Substitutions in an antibody Fv modelled against a lysozyme inhibitor domain protein

The target was a C-type lysozyme inhibitor domain-containing protein from Rhodanobacteraceae.

Target sequence: MKPPRTLLIIPALLLAGCQTPAPGVTAKTFSYRCDDGRSVQASYPDADTAVLTLAGHAHRLHIARSADGARYVGDTWQWWTKGMHDASLAPLKPGETYASAPGVACHAP

Starting Fv, numbered sequentially along VH and along VL: VH: QVQLVQSGAEVKKPGASVKVSCKASGYTFTDSSINWVRQATGQGLEWMGWMDPEDGETGYAQKFQGRVTMTRNTSISTAYMELSSLRSEDTAVYYCARARYTPPALDDDIQAVWGQGTTVTVSS VL: QSVLTQPPSVSAAPGQKVTISCSGSSSNIGSHFVYWYQQLPGTAPKLLIYSNSKRESGIPDRFSGSKSGTSATLGITGLQTGDEADYYCGTEDTSGTVQLVFGGGTKLTVL

Here is the predicted structure of the unmutated complex.
Amino acid sequence: MKPPRTLLIIPALLLAGCQTPAPGVTAKTFSYRCDDGRSVQASYPDADTAVLTLAGHAHRLHIARSADGARYVGDTWQWWTKGMHDASLAPLKPGETYASAPGVACHAP
Amino acid sequence: QVQLVQSGAEVKKPGASVKVSCKASGYTFTDSSINWVRQATGQGLEWMGWMDPEDGETGYAQKFQGRVTMTRNTSISTAYMELSSLRSEDTAVYYCARARYTPPALDDDIQAVWGQGTTVTVSS
Amino acid sequence: QSVLTQPPSVSAAPGQKVTISCSGSSSNIGSHFVYWYQQLPGTAPKLLIYSNSKRESGIPDRFSGSKSGTSATLGITGLQTGDEADYYCGTEDTSGTVQLVFGGGTKLTVL
Repeated sequence: MKPPRTLLIIPALLLAGCQTPAPGVTAKTFSYRCDDGRSVQASYPDADTAVLTLAGHAHRLHIARSADGARYVGDTWQWWTKGMHDASLAPLKPGETYASAPGVACHAP
Repeated sequence: QVQLVQSGAEVKKPGASVKVSCKASGYTFTDSSINWVRQATGQGLEWMGWMDPEDGETGYAQKFQGRVTMTRNTSISTAYMELSSLRSEDTAVYYCARARYTPPALDDDIQAVWGQGTTVTVSS
Repeated sequence: QSVLTQPPSVSAAPGQKVTISCSGSSSNIGSHFVYWYQQLPGTAPKLLIYSNSKRESGIPDRFSGSKSGTSATLGITGLQTGDEADYYCGTEDTSGTVQLVFGGGTKLTVL
């Protein structure tokens, strides 16, 4: 797993040499409803990290590369986003780096 | 405008290698994966692999494992696909394509973009 | 060999509608978002539909996509002669290492 890219962005600072590098990071929380009826809240503190809340439990996931979208893995979950409003949730079995179990589609407005 | 511009047509003999370039412009090159897809004349699309320009990580289709290498040079926003031990069956148009999605933290919703294609002909 | 199965061809008259099917399995269409591509003769593929049913920018609303179980469908209404093209479905497959897979393509003829 490559190390996460951690970004601290202070937008609106116009000072040369003091501006943090890299694209903006949002602390916005997205509320997803999954096709199986579950609710997932997600936040994305940087490009390499997703923090999911599932049934009141927080899970910190880290990016694993993919052909498209952002595939986050950690604990026993895979969270694979396609943009900001669509994602797939799948359980990870012990030892997996990809979920072999079917994922469920989740959507946020 | 977002563009992927590929290198020109190649004619190769069996056993040689080919290296196709794909120059990106109009967006931040390291934000999206580059996929390589080929198409033989009159045939369908065949995925070859992806490369993440941020760190150079790759995922290759099993069929090409051991023969394909996908790389990049971030200073000139260019992706490369090299295919070795060429056979006549490798005669095809080779496309690079930018992935549709970026990580949500980047807040950058972009269109999928394909290069114009590079014809590679492998003949004796 | 295509992992995803599409009919080799479909045809319909101008103004009519057509559907193009794409059949897969639980490791691909059943678990992952579906894309649809149009390839006009002599050109690179162009994305039409992503996330099962969302249209790419500039794609008219007479193109639609849907997914049910392990099958996906592209719908085209109000057919025009300019719609004559090859159409491909695509998605991820996670039966082994993550792969992208395409259907074999469907040639649409507008008669």

Every structure described here, and every gain, loss or lack of change in binding, came from calculation rather than measurement.

The VH and VL starting sequences formed the initial parent, and VL S31F, in CDR-L1, left its predicted binding unchanged. Serine lay against target Pro102, and the much larger phenylalanine found no additional partner. Elsewhere, VH Asp55 lost its packing against target Lys2. The parent was kept.

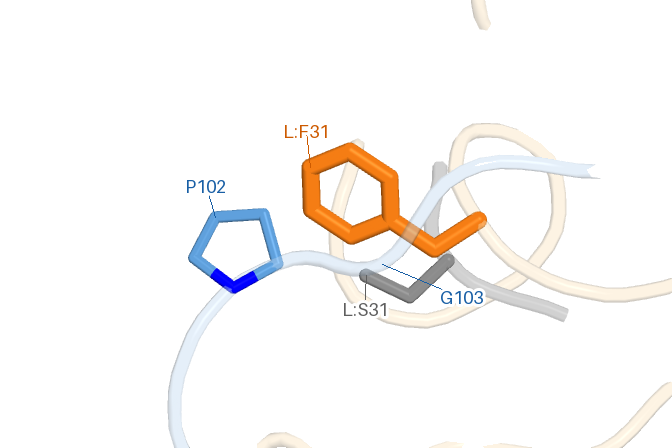
VL S31F is shown with the old side chain in gray, the new one in orange, and target Pro102 and Gly103 in blue. Dashes in these pictures mark polar contacts in a single prediction; only those that persist from model to model count as bonds in the text.

VL K54R, in CDR-L2, was neutral in the calculation and was not retained. Arginine preserved the lysine's salt bridge to target Asp86 and added packing against it, while VL Ser51 gained a hydrogen bond to the same aspartate. VH Asp55, however, lost its packing and salt bridge with target Lys2, which may have offset these gains.

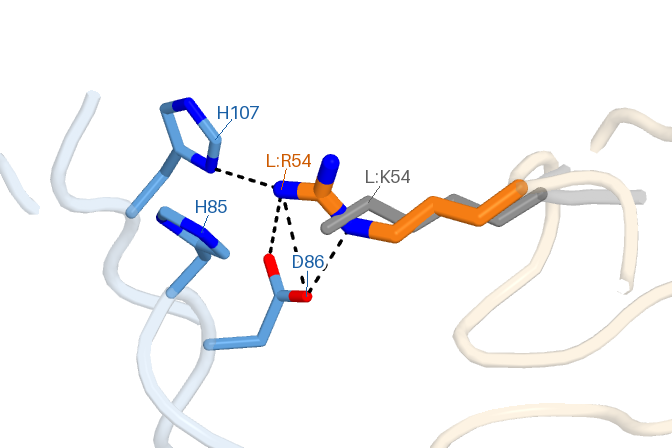
VL K54R is shown with target His85, Asp86 and His107.

With VL E92V, in CDR-L3, predicted binding was greatly reduced. Glutamate had rested against target Trp80 and formed a salt bridge with target Lys82. The variant could not be placed reliably on the target, so its contacts were unknown, but removing the lysine's charged partner was a likely cause.

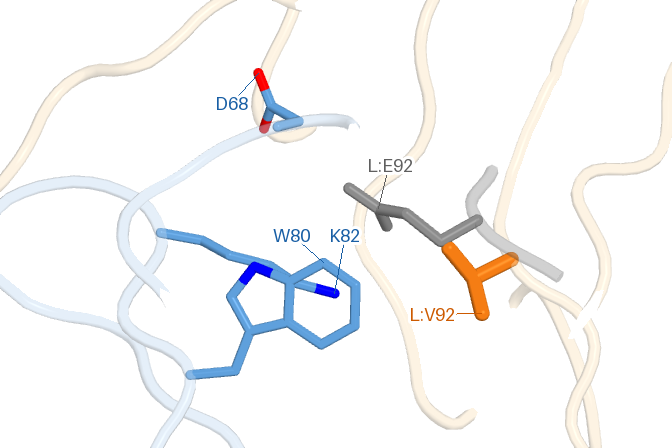
VL E92V is shown with target Asp68, Trp80 and Lys82.

The calculation disfavored VH A105S, in CDR-H3. The alanine had fitted against target Tyr44 and Asp46, whereas the serine variant gave no dependable bound structure. A hydroxyl is costly to remove from water unless it finds a hydrogen-bond partner, which may explain why so small an addition was poorly tolerated.

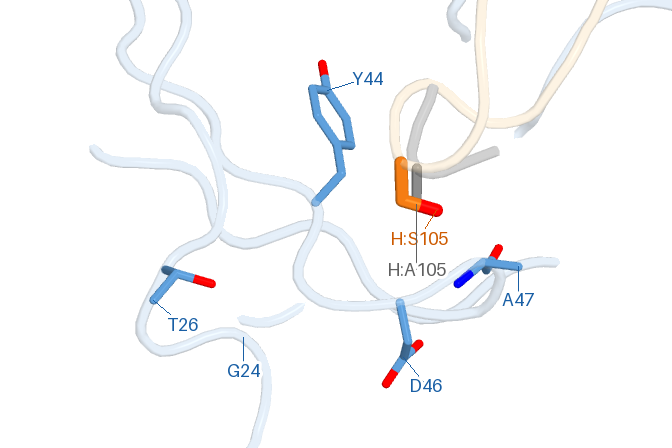
VH A105S is shown with target Tyr44, Asp46 and Ala47.

VH E54W, in CDR-H2, made no appreciable difference to predicted binding. Glutamate touched target Arg5, and tryptophan reached both Arg5 and Arg65. An indole ring can stack favorably against arginine, but any such benefit may have been balanced by the loss of negative charge near these basic residues. The parent remained in place.

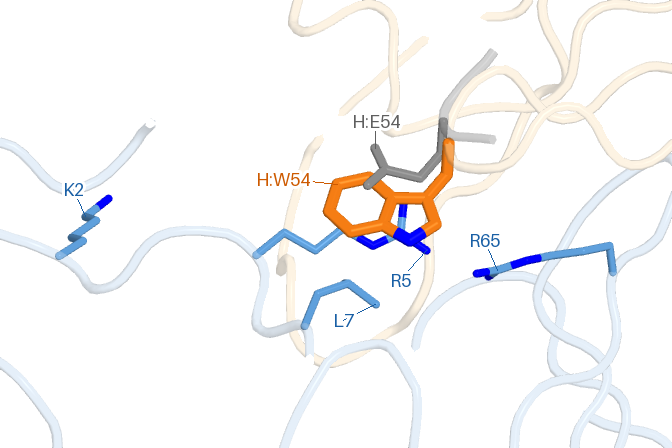
VH E54W is shown with target Lys2, Arg5, Leu7 and Arg65.

VL F33P, in CDR-L1, was strongly disfavored by the calculation. The phenylalanine had covered a target patch formed by Lys82, Asp86, Ala87 and Ala105, and with proline the binding geometry became uncertain. Proline both removes the aromatic surface and constrains the backbone, so lost packing and an altered loop were each plausible causes.

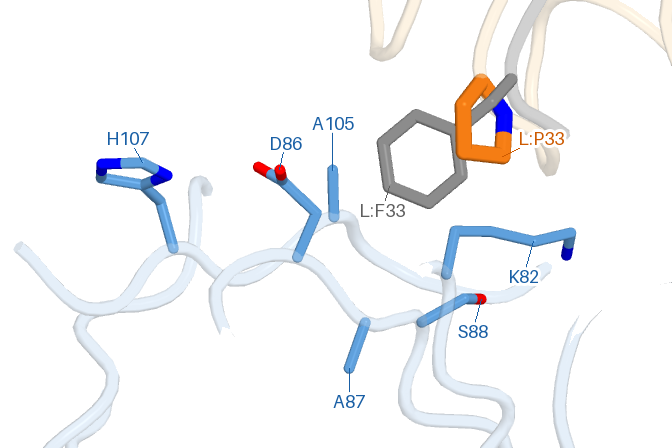
VL F33P is shown with target Lys82, Asp86, Ala87 and Ala105.

VH D52S, in CDR-H2, improved predicted binding, and this variant became the parent. Aspartate had formed a salt bridge with target Arg65 and packed against it; serine kept only the packing. VH Asp55 also lost its contacts with target Lys2. These losses did not explain the gain, although serine may have eased charge crowding in a loop that also held VH Glu54, Asp55 and Glu57.

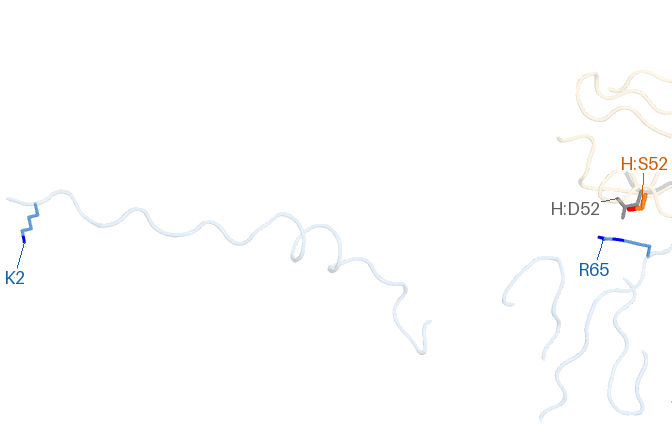
VH D52S is shown with target Lys2 and Arg65.

The calculation favored VH R100K, in CDR-H3, and the substitution was added to the parent. Arginine and lysine each made a hydrogen bond to target Asp68 through their own backbone. Since that bond and the positive charge were both conserved, the contacts offered no reason for the preference.

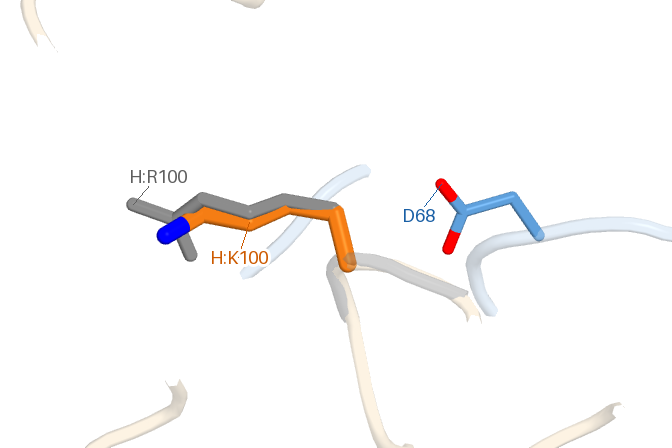
VH R100K is shown with target Asp68.

With VL E92D, in CDR-L3, predicted binding was improved, and the substitution was carried forward. Aspartate, shorter by a methylene group, kept both the packing against target Trp80 and the salt bridge to Lys82. New hydrogen bonds joined VL Tyr35 to target Lys82 and the backbone of VL Gly96 to target Tyr98, while packing against target Ala67 passed from VH Ser33 to VH Asn35. Taken with the valine variant, this suggested that the position needed a carboxylate, and that a shorter one let neighboring residues settle more closely on the target.

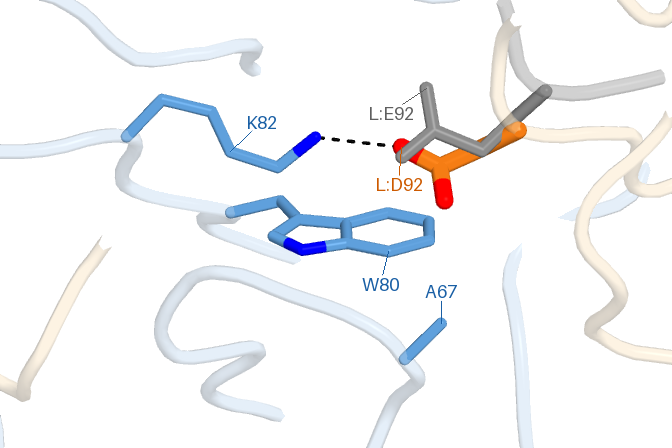
VL E92D is shown with target Ala67, Trp80 and Lys82.

VL V98L, in CDR-L3, left predicted binding essentially unchanged and was not adopted. Valine in this parent lay against target Arg71, Trp80 and Tyr98, and leucine met the same residues. Elsewhere, VH Tyr101 gained a contact with target Gly69. The site appeared to accept either aliphatic side chain.

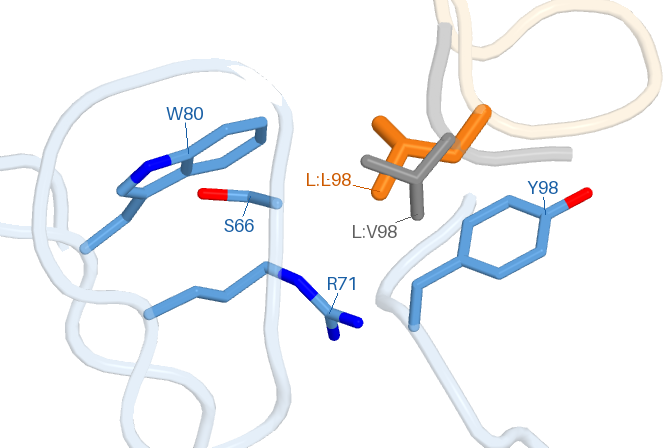
VL V98L is shown with target Arg71, Trp80 and Tyr98.

The calculation neither favored nor disfavored VH Q111K, in CDR-H3, and the parent was kept. Neither glutamine nor lysine made a persistent contact with the target, so the added charge probably lay too far away to matter.

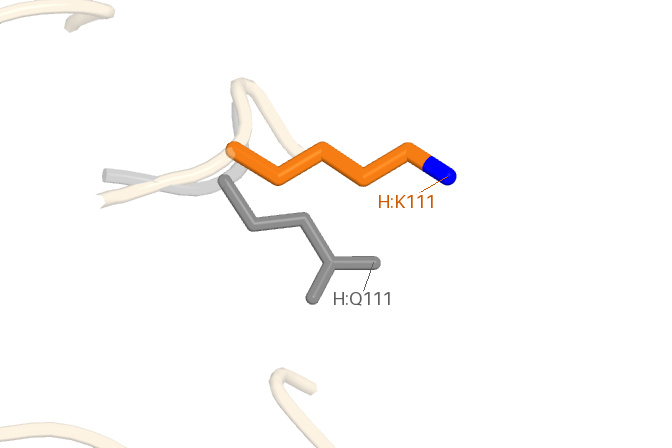
VH Q111K is shown with no target residue near enough to be drawn.

VH E54W, now made in the parent carrying VH D52S + VH R100K + VL E92D, again left predicted binding unchanged. Here the CDR-H2 glutamate only grazed target Arg65, while tryptophan lay against target Lys2 and Arg5. Its partly different partners in the two backgrounds suggested that the ring had no well-defined pocket. Glutamate was retained.

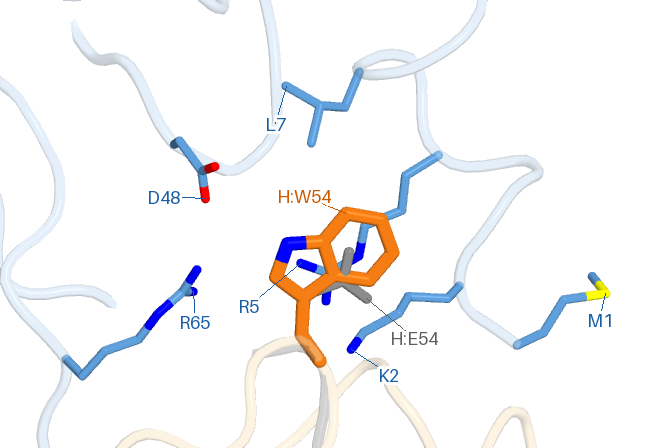
VH E54W is shown with target Lys2, Arg5 and Arg65, the old binder superposed on the new pose.

VL Y35W, in CDR-L1, reduced predicted binding. Tyrosine had packed against target Asp68 and made hydrogen bonds to both Asp68 and Lys82, whereas tryptophan held no lasting target contact. The bulkier indole lacks the hydroxyl that can both donate and accept a hydrogen bond, and presumably could not link these opposite charges. New contacts of VH Tyr101 with target Gly69 and of VL Leu100 with target Ala67 did not compensate.

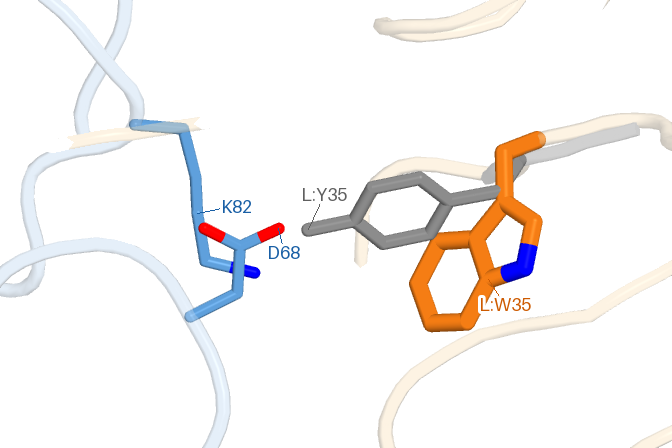
VL Y35W is shown with target Asp68 and Lys82.

VL F33Q, in CDR-L1, was disfavored by the calculation. Glutamine touched target Lys82 but gave up the phenylalanine's contacts with Asp86, Ala87 and Ala105. The hydrogen bond from VL Tyr35 to target Lys82 also disappeared, as did the contacts of VL Thr94 and Gly96 with target Tyr98. A flexible polar side chain seemed unable to cover the patch or support the surrounding interface.

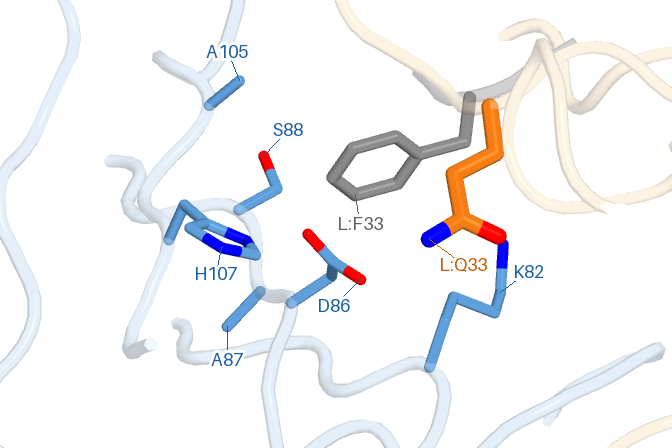
VL F33Q is shown with target Lys82, Asp86, Ala87 and Ala105.

With VL F33M, at the same position, predicted binding was reduced. Methionine reached target Lys82 and Asp86 but neither alanine. The VL Tyr35 bond to target Lys82 was lost, along with the packing of VL Thr94 against target Tyr98. Together with the proline and glutamine variants, this implied that hydrophobicity alone was insufficient and that the broad, flat ring mattered.

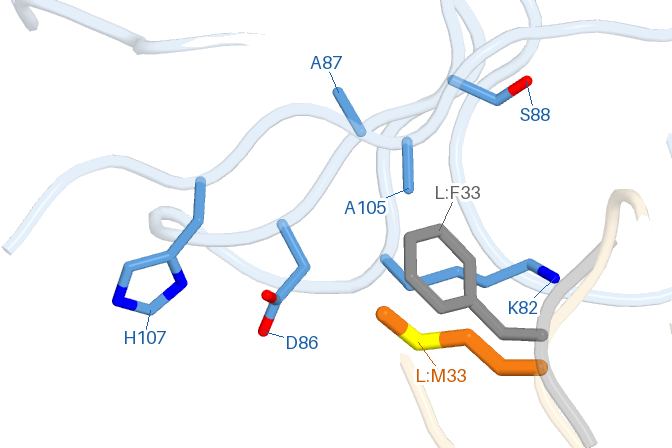
VL F33M is shown with target Lys82, Asp86, Ala87 and Ala105.

VH N35D, in CDR-H1, sharply reduced predicted binding. Asparagine had touched target Ala67 and formed a hydrogen bond with its backbone, while the variant yielded no trustworthy model of the complex. Aspartate has nearly the same shape, but its carboxylate cannot donate a hydrogen bond, so it probably replaced a satisfied polar contact with an unpaired charge.

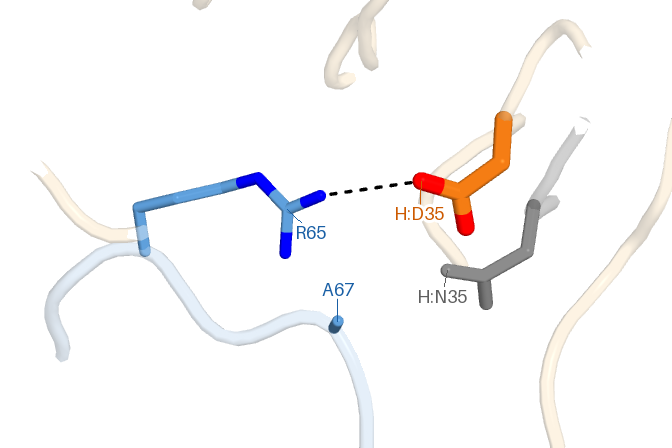
VH N35D is shown with target Arg65 and Ala67.

The best design overall was VH D52S + VH R100K + VL E92D. Its predicted binding was greatly improved over that of the starting Fv, and its interface was modelled with confidence.

Final Fv sequence: VH: QVQLVQSGAEVKKPGASVKVSCKASGYTFTDSSINWVRQATGQGLEWMGWMSPEDGETGYAQKFQGRVTMTRNTSISTAYMELSSLRSEDTAVYYCARAKYTPPALDDDIQAVWGQGTTVTVSS VL: QSVLTQPPSVSAAPGQKVTISCSGSSSNIGSHFVYWYQQLPGTAPKLLIYSNSKRESGIPDRFSGSKSGTSATLGITGLQTGDEADYYCGTDDTSGTVQLVFGGGTKLTVL

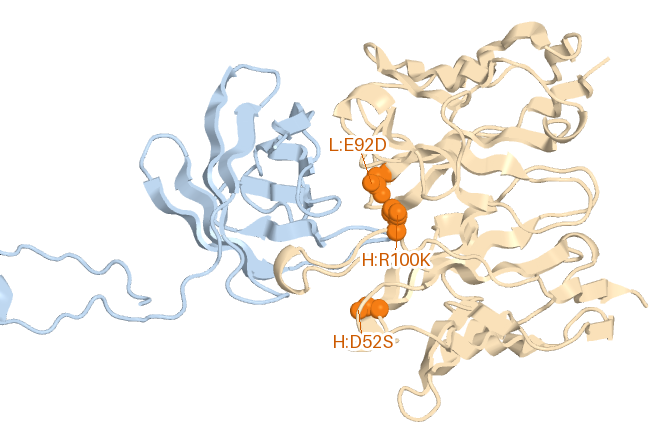
The whole final complex is shown with the target in pale blue, the binder in pale orange, and the side chains that differ from the start as orange spheres.

The predictions favored a binder that engaged the target's Arg65 to Asp68 loop and the surface around its Lys82. At the lysine, they preferred a short acidic side chain at VL 92, a phenyl ring at VL 33, and a tyrosine at VL 35 that also reached target Asp68. Along the loop, they preferred a neutral amide at VH 35, serine over aspartate at VH 52, and lysine over arginine at VH 100. Against target Tyr44 and Asp46, the small nonpolar VH Ala105 fared better than serine. VH Trp50, Tyr101 and Pro104 also made broad modelled contacts but were never varied.

The calculation gave no reward for extra bulk at VL 31, VL 98 or VH 54, for arginine at VL 54, or for added charge at VH 111. The changes it most strongly disfavored were loss of the carboxylate at VL 92, proline at VL 33 and a negative charge at VH 35.